Study Questions on a Nanobody Against a UPAR/Ly6 Domain-Containing Protein

The target is a UPAR/Ly6 domain-containing protein from Ostreidae.

Target sequence: MVRDICSIAELAPHPPIHCQVCGDYDSNIPCDLASVYKGSFVACTEGAYCMNDVVHEQGNVKTFKRCVNETVCRNLWMSQTSDQDHCTNYGNVMVSGDYSCHYCCTTDRCNRGLIPDPSTYYIKA
Starting nanobody sequence: QVQLQESGGGLVQAGGSLRLSCAASGSSKSFRNMGWYRQAPGKQREFVAISLGEITLYAGSVKGRFTISRDNAKNTVYLQMNSLEPEDTAVYYCNVLRGNDEYWGQGTQVTVSA

Predicted starting complex, target first:
Amino acid sequence: MVRDICSIAELAPHPPIHCQVCGDYDSNIPCDLASVYKGSFVACTEGAYCMNDVVHEQGNVKTFKRCVNETVCRNLWMSQTSDQDHCTNYGNVMVSGDYSCHYCCTTDRCNRGLIPDPSTYYIKA
Amino acid sequence: QVQLQESGGGLVQAGGSLRLSCAASGSSKSFRNMGWYRQAPGKQREFVAISLGEITLYAGSVKGRFTISRDNAKNTVYLQMNSLEPEDTAVYYCNVLRGNDEYWGQGTQVTVSA
């Protein structure tokens, strides 16, 4: 008797994850405050990850939320954020001057609020 | 189509300086994220520095020695490299992000002799 069943799991749908989306990062138009905490989630049809951009500029905090692909996660989260103490320990490390933190998270609806839960962060495969 | 052209690489003695340039063409809009990566022989490409508008970020290994800057009117990013060490020898690549699109230059060789 042969277990010759096709891998049904490989044919299962891959539903898009949902992310909060607000602002326009490339145009430097931040989310309004309500959208950071109370915004709706949208299905990400391009990219499989959520990103929260937290930008400290001239004493102001600007937030952006977007759907991103793995390339952006590797560039902004892995290379530029994940090894910065002021980002991984956000709010507990003093920084003089301007800075930014870019959080990439991997599970459905993971980017509610300002900083996603660390358990959801992208880990390079 | 966006194209990136690096220049300014070369051979320099340890302790010396070089200035790299990367001009972006093929887009009428400026890029918020412009930066530099490098790849030494036998190693993976690694982050060096990025400009996010007025904000700059550096890898720990270059902080204090390298300075990134930009000229938005020319869509150009620069990397001033001071106090160069043999370990800085690599091909340096310009990197630009907009949305989910990533662009790379062809690279410019930097060689630091002891």
């Amino acid at each position: 008797m042969v277990r010759d069943i096709c891998s049904i799991a490989e044919l299962a749908p891959h539903p898009p994850i949902h992310c909060q989306v607000c602002g326009d990062y490339d145009s430097n138009i931040p989310c309004d405050l309500a959208s950071v905490y109370k915004g709706s989630f949208v299905a990400c049809t391009e990219g499989a990850y959520c990103m929260n951009d937290v930008v400290h500029e001239q004493g102001n905090v600007k937030t952006f939320k977007r759907c991103v692909n793995e390339t952006v996660c590797r560039n902004l989260w892995m290379s530029q954020t994940s090894d910065q103490d002021h980002c991984t320990n956000y709010g507990n490390v003093m920084v003089s001057g301007d800075y930014s933190c870019h959080y990439c998270c991997t599970t459905d609806r993971c980017n509610r609020g300002l900083i996603p839960d660390p358990s959801t962060y992208y880990i390079k495969a | 189509q966006v194209q990136l052209q690096e220049s300014g690489g070369g051979l320099v003695q340890a302790g010396g300086s070089l200035r790299l340039s990367c001009a972006a063409s093929g887009s009428s809009k400026s890029f918020r994220n412009m930066g530099w990566y490098r790849q030494a022989p036998g190693k993976q490409r690694e982050f060096v520095a990025i400009s996010l508008g007025e904000i700059t970020l550096y890898a720990g290994s270059v902080k204090g020695r390298f300075t990134i800057s930009r000229d938005n009117a020319k869509n150009t990013v620069y990397l001033q490299m001071n106090s160069l060490e043999p370990e800085d020898t690599a091909v340096y690549y310009c990197n630009v992000l907009r949305g989910n699109d990533e662009y790379w230059g062809q690279g410019t060789q930097v060689t630091v002799s002891a």

The structures and the effects on binding described here are all computed, reasonable guesses from a model and not laboratory results.

Numbering runs sequentially along each chain shown, and the starting design is the first running best. What happens with phenylalanine in place of Arg32 in the binder's CDR1, together with serine in place of Asn95 in CDR3? This mutant is a far poorer predicted binder, so the starting design stays. Arg32 had rested against the target's Tyr25 and Asn28, with hydrogen bonds to Asn28 and to the backbone of Tyr25, while Asn95 hydrogen-bonded to the target's Asn75. The model finds no reliable placement for the mutant. Losing arginine's positive charge may contribute, but the two substitutions can't be separated.

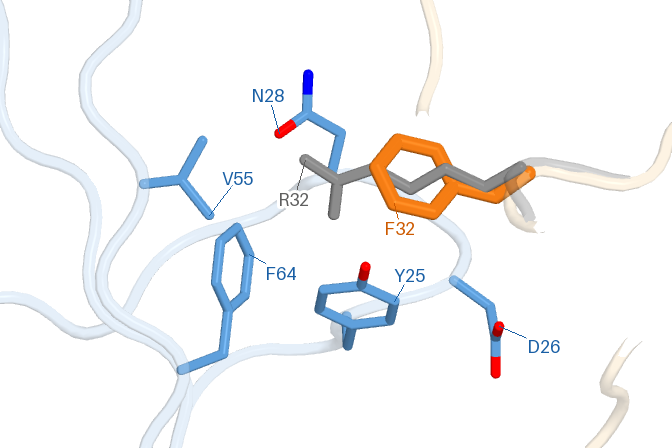
Phenylalanine (orange) in place of Arg32 (gray), laid onto the earlier design's pose, with the target's Tyr25, Asn28 and Phe64 among the residues in blue. Dashes in these pictures mark polar contacts in a single prediction; the text follows the consensus of the predictions, so the two can differ.

How does the design respond to lysine in place of Ile55 in CDR2 and serine in place of Asn100 in CDR3? It becomes a far poorer predicted binder, and the running best is unchanged. Ile55 had sat against the target's Asp98 and Tyr99. Asn100 had touched Val68 and Asn69, hydrogen-bonding to Asn69 through both its backbone and its side chain. No dependable pose replaces these contacts. Perhaps a charged lysine suits a greasy side chain's place badly, though the pair hides each one's share.

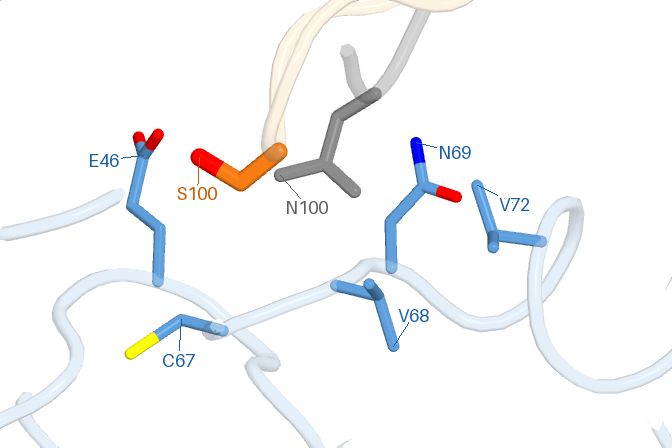
Serine in place of Asn100, with the target's Val68, Asn69 and Val72 among the residues drawn.

Now take a single substitution: what does tyrosine in place of Arg32 do? The result is again a far poorer predicted binder, and it is not carried forward. Arginine's contacts with the target's Tyr25 and Asn28 are no longer seen in any trustworthy pose. Tyrosine is polar at its tip but has no positive charge, which may be what is missed here.

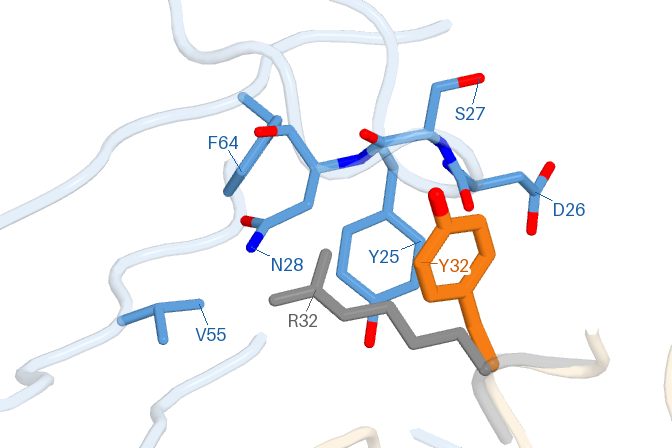
Tyrosine in place of Arg32, laid onto the earlier design's pose, with the target's Tyr25, Asp26 and Asn28 among the residues drawn.

Would threonine in place of Arg32, paired with phenylalanine in place of its CDR1 neighbor Asn33, fare differently? This mutant too is a far poorer predicted binder, and the starting design remains the running best. Besides the contacts of Arg32, it gives up those of Asn33, which had hydrogen-bonded to the target's Tyr25 and rested against it. The new pose is too uncertain to read. Phenylalanine can't make a side-chain hydrogen bond, a likely handicap, but threonine may be equally to blame.

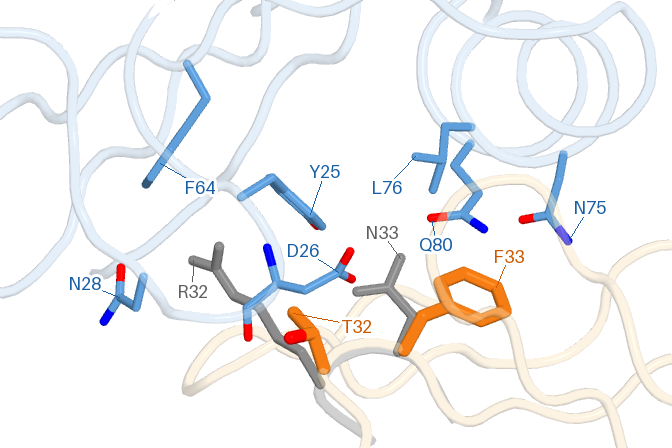
Threonine in place of Arg32 and phenylalanine in place of Asn33, laid onto the earlier design's pose, with the target's Tyr25, Asn28 and Asn75 among the residues drawn.

What does a very conservative change do: aspartate in place of Glu102, in CDR3? The mutant is a far poorer predicted binder, and the running best holds. Glu102 had lain against the target's Thr71 and hydrogen-bonded to Asn75. Aspartate has the same charge but is shorter, so it may not reach both; the model offers no firm pose to check this.

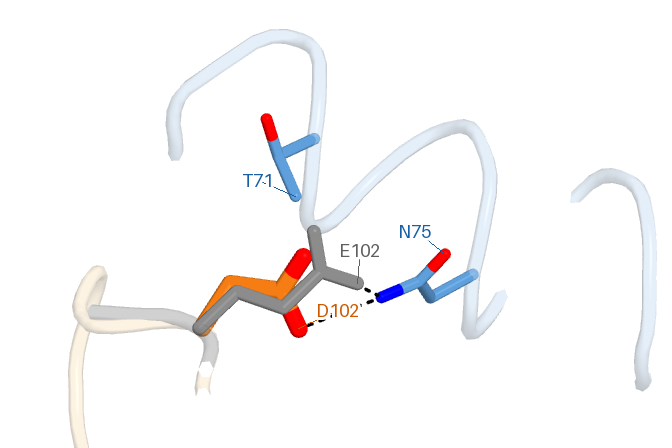
Aspartate in place of Glu102, with the target's Thr71 and Asn75.

In CDR2, what follows from serine in place of Glu54 and valine in place of Ile55? This mutant is a far better predicted binder and becomes the running best. Glu54 had made no lasting contact with the target. Ser54 hydrogen-bonds to the target's Glu57 through its backbone and to Glu57 and Asp98 through its side chain. Val55 keeps the old contacts with Asp98 and Tyr99, and the binder's Arg32 gains a salt bridge with Glu57. Removing a negative charge near two target acids probably helps, but the pair was only tried together.

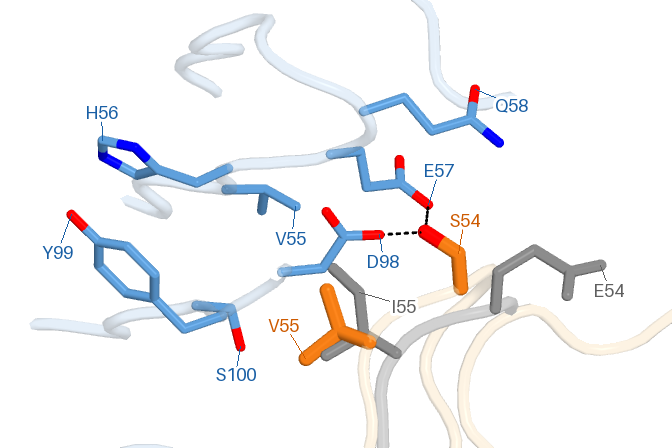
Serine in place of Glu54 and valine in place of Ile55, with the target's Glu57, Asp98 and Tyr99 among the residues drawn.

What comes of glutamate in place of Asn33 and proline in place of Leu97, in CDR3? It is a far poorer predicted binder than the running best, which stays. Asn33 had paired with the target's Tyr25, and Leu97 had sat against Asn75 and Leu76. Neither set of contacts survives in a confident model. Glutamate brings a charge and proline a rigid ring; either could disturb the fit.

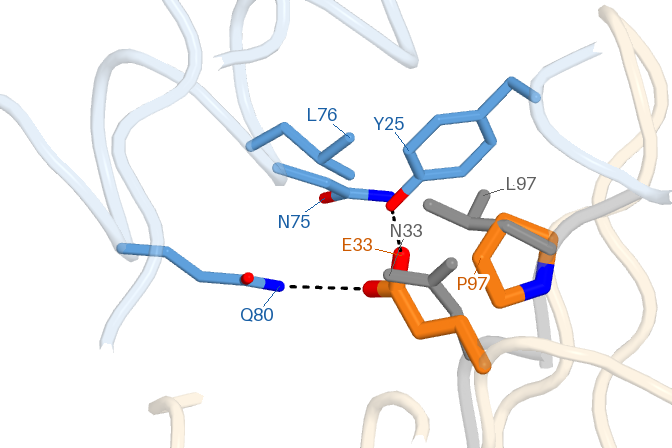
Glutamate in place of Asn33 and proline in place of Leu97, with the target's Tyr25, Asn75 and Leu76 among the residues drawn.

At the far end of CDR2, what does asparagine in place of Leu57 change? The mutant is a better predicted binder, a plain gain, and takes over as the running best. Leu57 had merely rested against the target's Gln80, whereas the side chain of Asn57 hydrogen-bonds to that residue's backbone. The binder's Leu52 also comes to touch the target's Val55. As this substitution stands alone, the gain is its own, and a polar side chain seems to suit this polar spot.

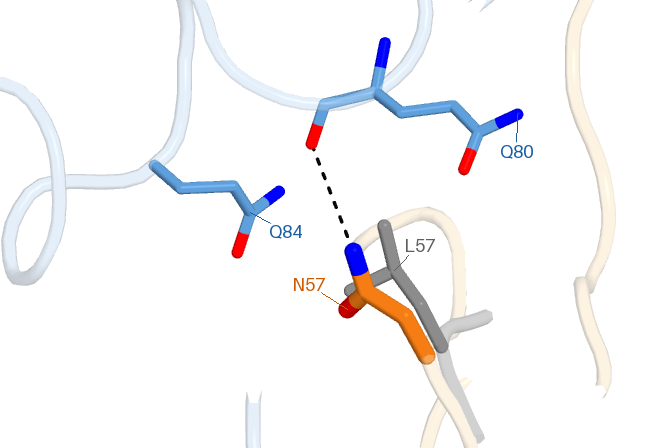
Asparagine in place of Leu57, with the target's Gln80 and Gln84.

Can asparagine in place of Ile50 in CDR2, with isoleucine in place of Leu97, shift the balance? Hardly: it is about as good a predicted binder as the running best, which is kept. Asn50 still lies against the target's Gln80 and adds a hydrogen bond to it, and Ile97 keeps Leu97's contacts with Asn75 and Leu76. Meanwhile Arg32 and Asn33 lose their packing against Tyr25, and Arg32 also leaves Phe64. These gains and losses may cancel.

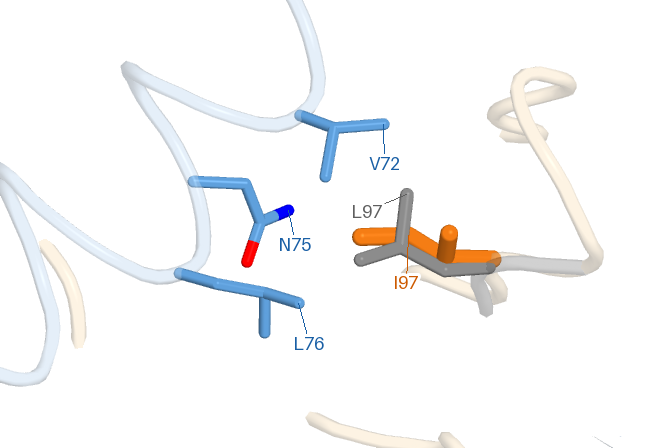
Isoleucine in place of Leu97, with the target's Val72, Asn75 and Leu76.

What does threonine in place of Arg32 do by itself in the running best? It gives a poorer predicted binder, so arginine is retained. Arg32 had touched the target's Tyr25, Asn28 and Phe64, with hydrogen bonds and a salt bridge to Glu57. Thr32 still meets Tyr25 and hydrogen-bonds to the backbone of Asp26, but it is small and uncharged, so the salt bridge is gone. Elsewhere, Glu102 loses its hydrogen bond to Asn75.

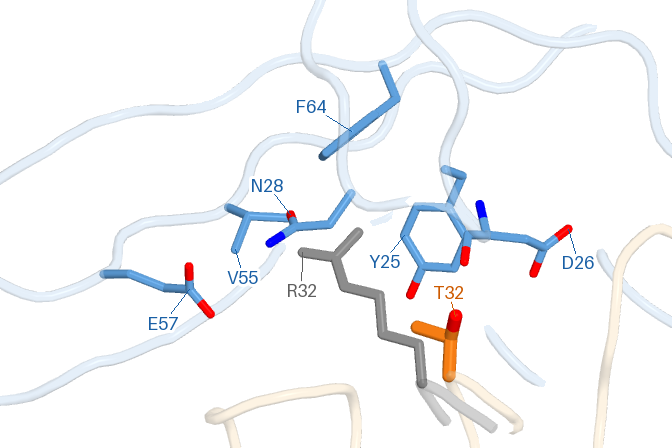
Threonine in place of Arg32, with the target's Tyr25, Asn28 and Glu57 among the residues drawn.

How about aspartate in place of Ser54 along with lysine in place of Asn95? That mutant is a far poorer predicted binder, and nothing is carried forward. Ser54 had hydrogen-bonded to the target's Glu57 and Asp98, and Asn95 to Asn75; the prediction no longer gives a clear interface. An acid facing two target acids is probably repelled, though lysine could also be at fault.

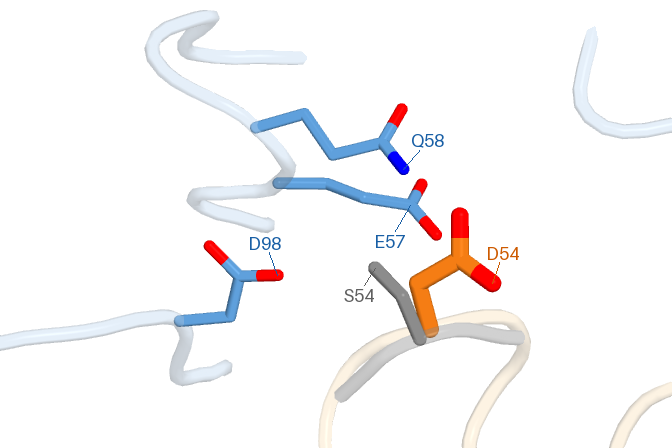
Aspartate in place of Ser54, laid onto the earlier design's pose, with the target's Glu57, Gln58 and Asp98.

What if CDR2 turns greasier, with isoleucine in place of both Leu52 and Ser54? The mutant is neither a better nor a poorer predicted binder to any clear degree, and the running best stays. Ile52 only brushes the target's Tyr25, Ser100 and His102, where Leu52 had sat against Tyr25 and Val55. Ile54 rests against Glu57 and Gln58 but loses serine's hydrogen bonds, and Arg32 loses its salt bridge. The contacts don't explain why so little changes.

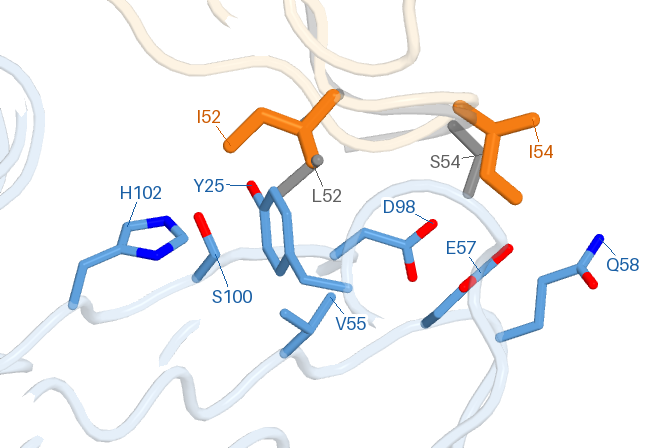
Isoleucine in place of Leu52 and of Ser54, with the target's Tyr25, Val55 and Glu57 among the residues drawn.

What is the effect of aspartate in place of Gly53, in CDR2, plus glutamine in place of Leu97? A poorer predicted binder results, and the running best is unmoved. Gly53 had grazed the target's Glu57, and Asp53 grazes Asn28 instead. Gln97 makes only slight contact with Asn75 and Leu76, perhaps because it is more polar than leucine. Arg32 also swings toward Asp26, giving up its salt bridge with Glu57. Blame can't be divided between the two.

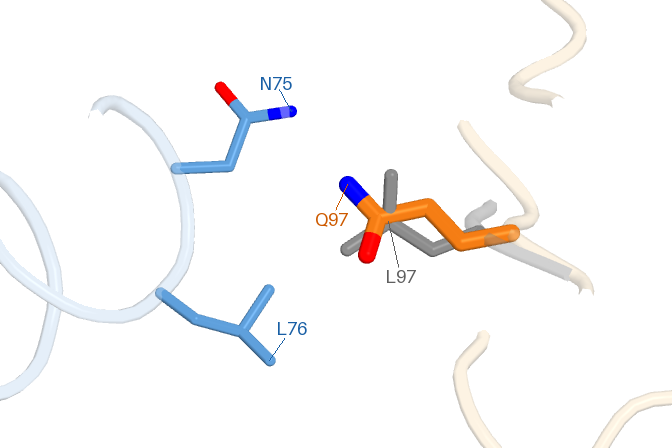
Glutamine in place of Leu97, with the target's Asn75 and Leu76.

Does the interface tolerate serine in place of both Asn33 and Asn100? As modelled, not well: this is a poorer predicted binder, and the running best remains. Ser33 has no lasting contact with the target, where Asn33 had held Tyr25. Ser100 keeps its backbone hydrogen bond to Asn69 but loses the side-chain one and the contact with Val68. Serine's smaller size may explain both losses.

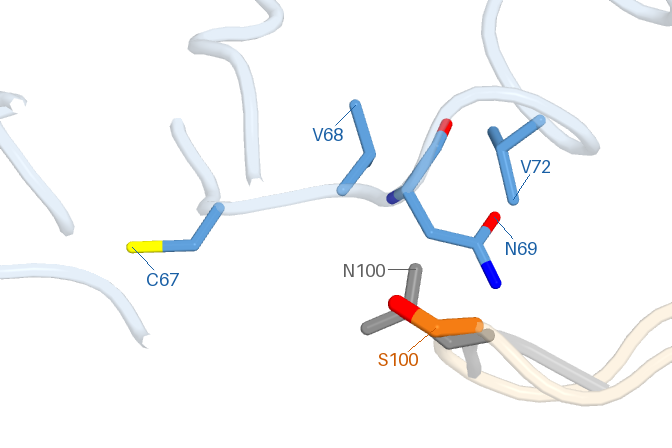
Serine in place of Asn100, with the target's Val68, Asn69 and Val72 among the residues drawn.

What do valine in place of Arg32 and leucine in place of Asn57 do together? The mutant is a far poorer predicted binder and is dropped. At stake were Arg32's hydrogen bonds and salt bridge, and Asn57's hydrogen bond to the backbone of Gln80. No convincing pose emerges. Two polar side chains give way to greasy ones, which can't form such bonds, a probable reason for the fall.

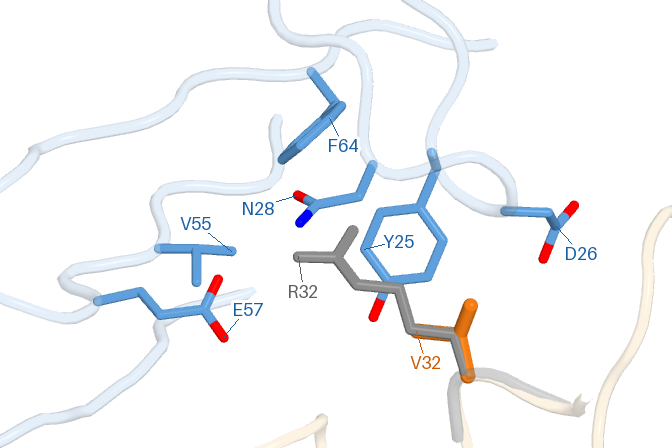
Valine in place of Arg32, laid onto the earlier design's pose, with the target's Tyr25, Asn28 and Glu57 among the residues drawn.

Might histidine in place of Val55 and tyrosine in place of Glu102 add useful contacts? They do add some, yet the mutant is a poorer predicted binder and the running best stands. His55 keeps Asp98 and Tyr99 and gains a hydrogen bond to Ser100. Tyr102 lies against Thr71, Val72 and Asn75 but lacks glutamate's hydrogen bond to Asn75, and Ser54 loses its backbone bond to Glu57. Swapping an acid for a bulky aromatic may cost more than it brings.

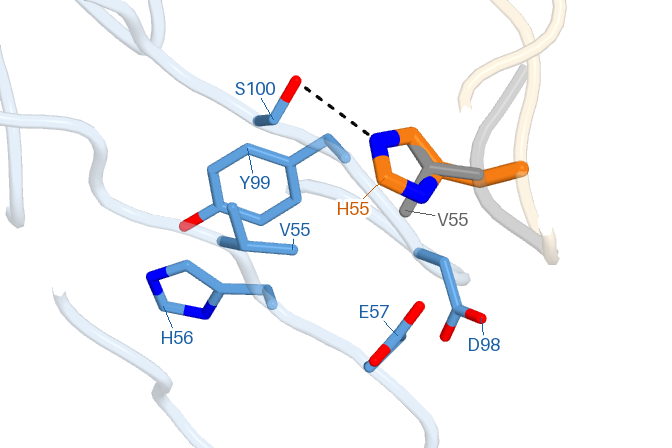
Histidine in place of Val55, with the target's Asp98, Tyr99 and Ser100 among the residues drawn.

What about proline in place of Gly53 and valine in place of Leu97? This pair makes a poorer predicted binder, and neither substitution is kept. Pro53 has no lasting contact, and Val97 touches Leu76 but no longer Asn75, possibly because it is smaller than leucine. Arg32 also loses its salt bridge with Glu57 and its contact with Phe64.

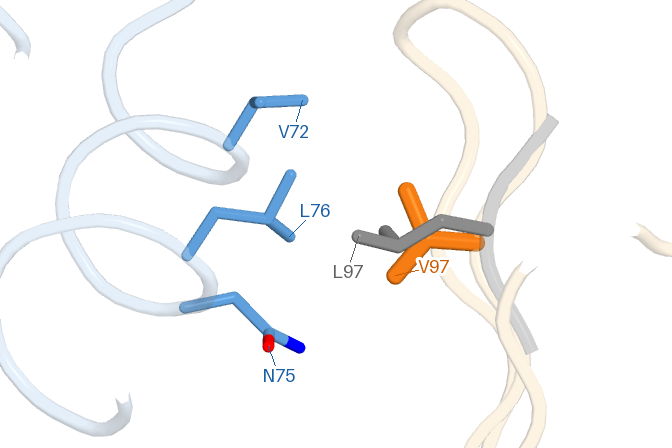
Valine in place of Leu97, with the target's Val72, Asn75 and Leu76.

And arginine in place of Gly53, on its own? The mutant is roughly an equal predicted binder, so the running best is kept. Arg53 rests against Asn28 and forms a salt bridge with Glu57, but lies near the like-charged Lys62. Arg32 loses its own salt bridge with Glu57, so one charge pairing may simply replace another.

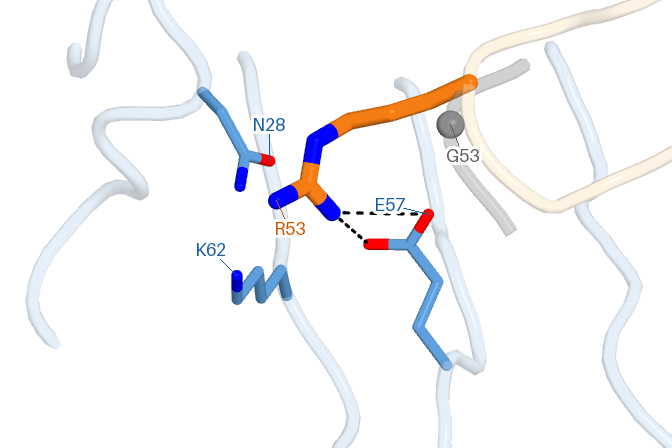
Arginine in place of Gly53, with the target's Asn28, Glu57 and Lys62.

The overall best is therefore the starting design with serine in place of Glu54, valine in place of Ile55 and asparagine in place of Leu57, a far better predicted binder than the start.

Final nanobody sequence: QVQLQESGGGLVQAGGSLRLSCAASGSSKSFRNMGWYRQAPGKQREFVAISLGSVTNYAGSVKGRFTISRDNAKNTVYLQMNSLEPEDTAVYYCNVLRGNDEYWGQGTQVTVSA

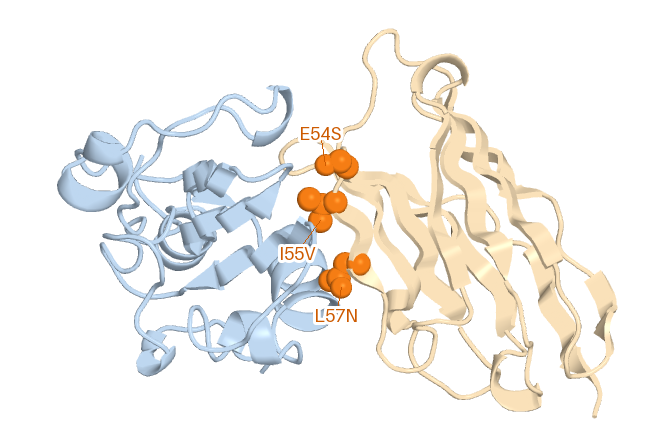
The whole final complex, with the target in pale blue, the binder in pale orange and the side chains that differ from the start as orange spheres.

What does this target want from a binder, then? The predictions favor arginine at position 32, facing the target's Tyr25, Asn28 and Glu57: phenylalanine, tyrosine, threonine and valine all do worse, tyrosine and threonine even when tried alone. Its salt bridge with Glu57 is not indispensable, since two mutants without it hold level. Position 54, near the target's Glu57 and Asp98, seems to want a side chain without negative charge. Serine serves well and isoleucine is tolerated, though no variant there was tested alone.

Position 55 appears to suit a modest greasy side chain against Asp98 and Tyr99, and position 57 a polar asparagine that bonds to Gln80's backbone. In CDR3, glutamate at 102 is favored, and even aspartate is too great a change. Leucine or isoleucine fits at 97 against Asn75 and Leu76, while proline, glutamine and valine appear only in poorer pairs. Asparagine at 33, 95 and 100 is best kept, with the same caution about pairs. Position 53 accepts arginine without gain. Above all, the predictions advise against adding acids near Glu57 and Asp98, and against trading away the polar side chains that hold Tyr25, Asn69 and Asn75.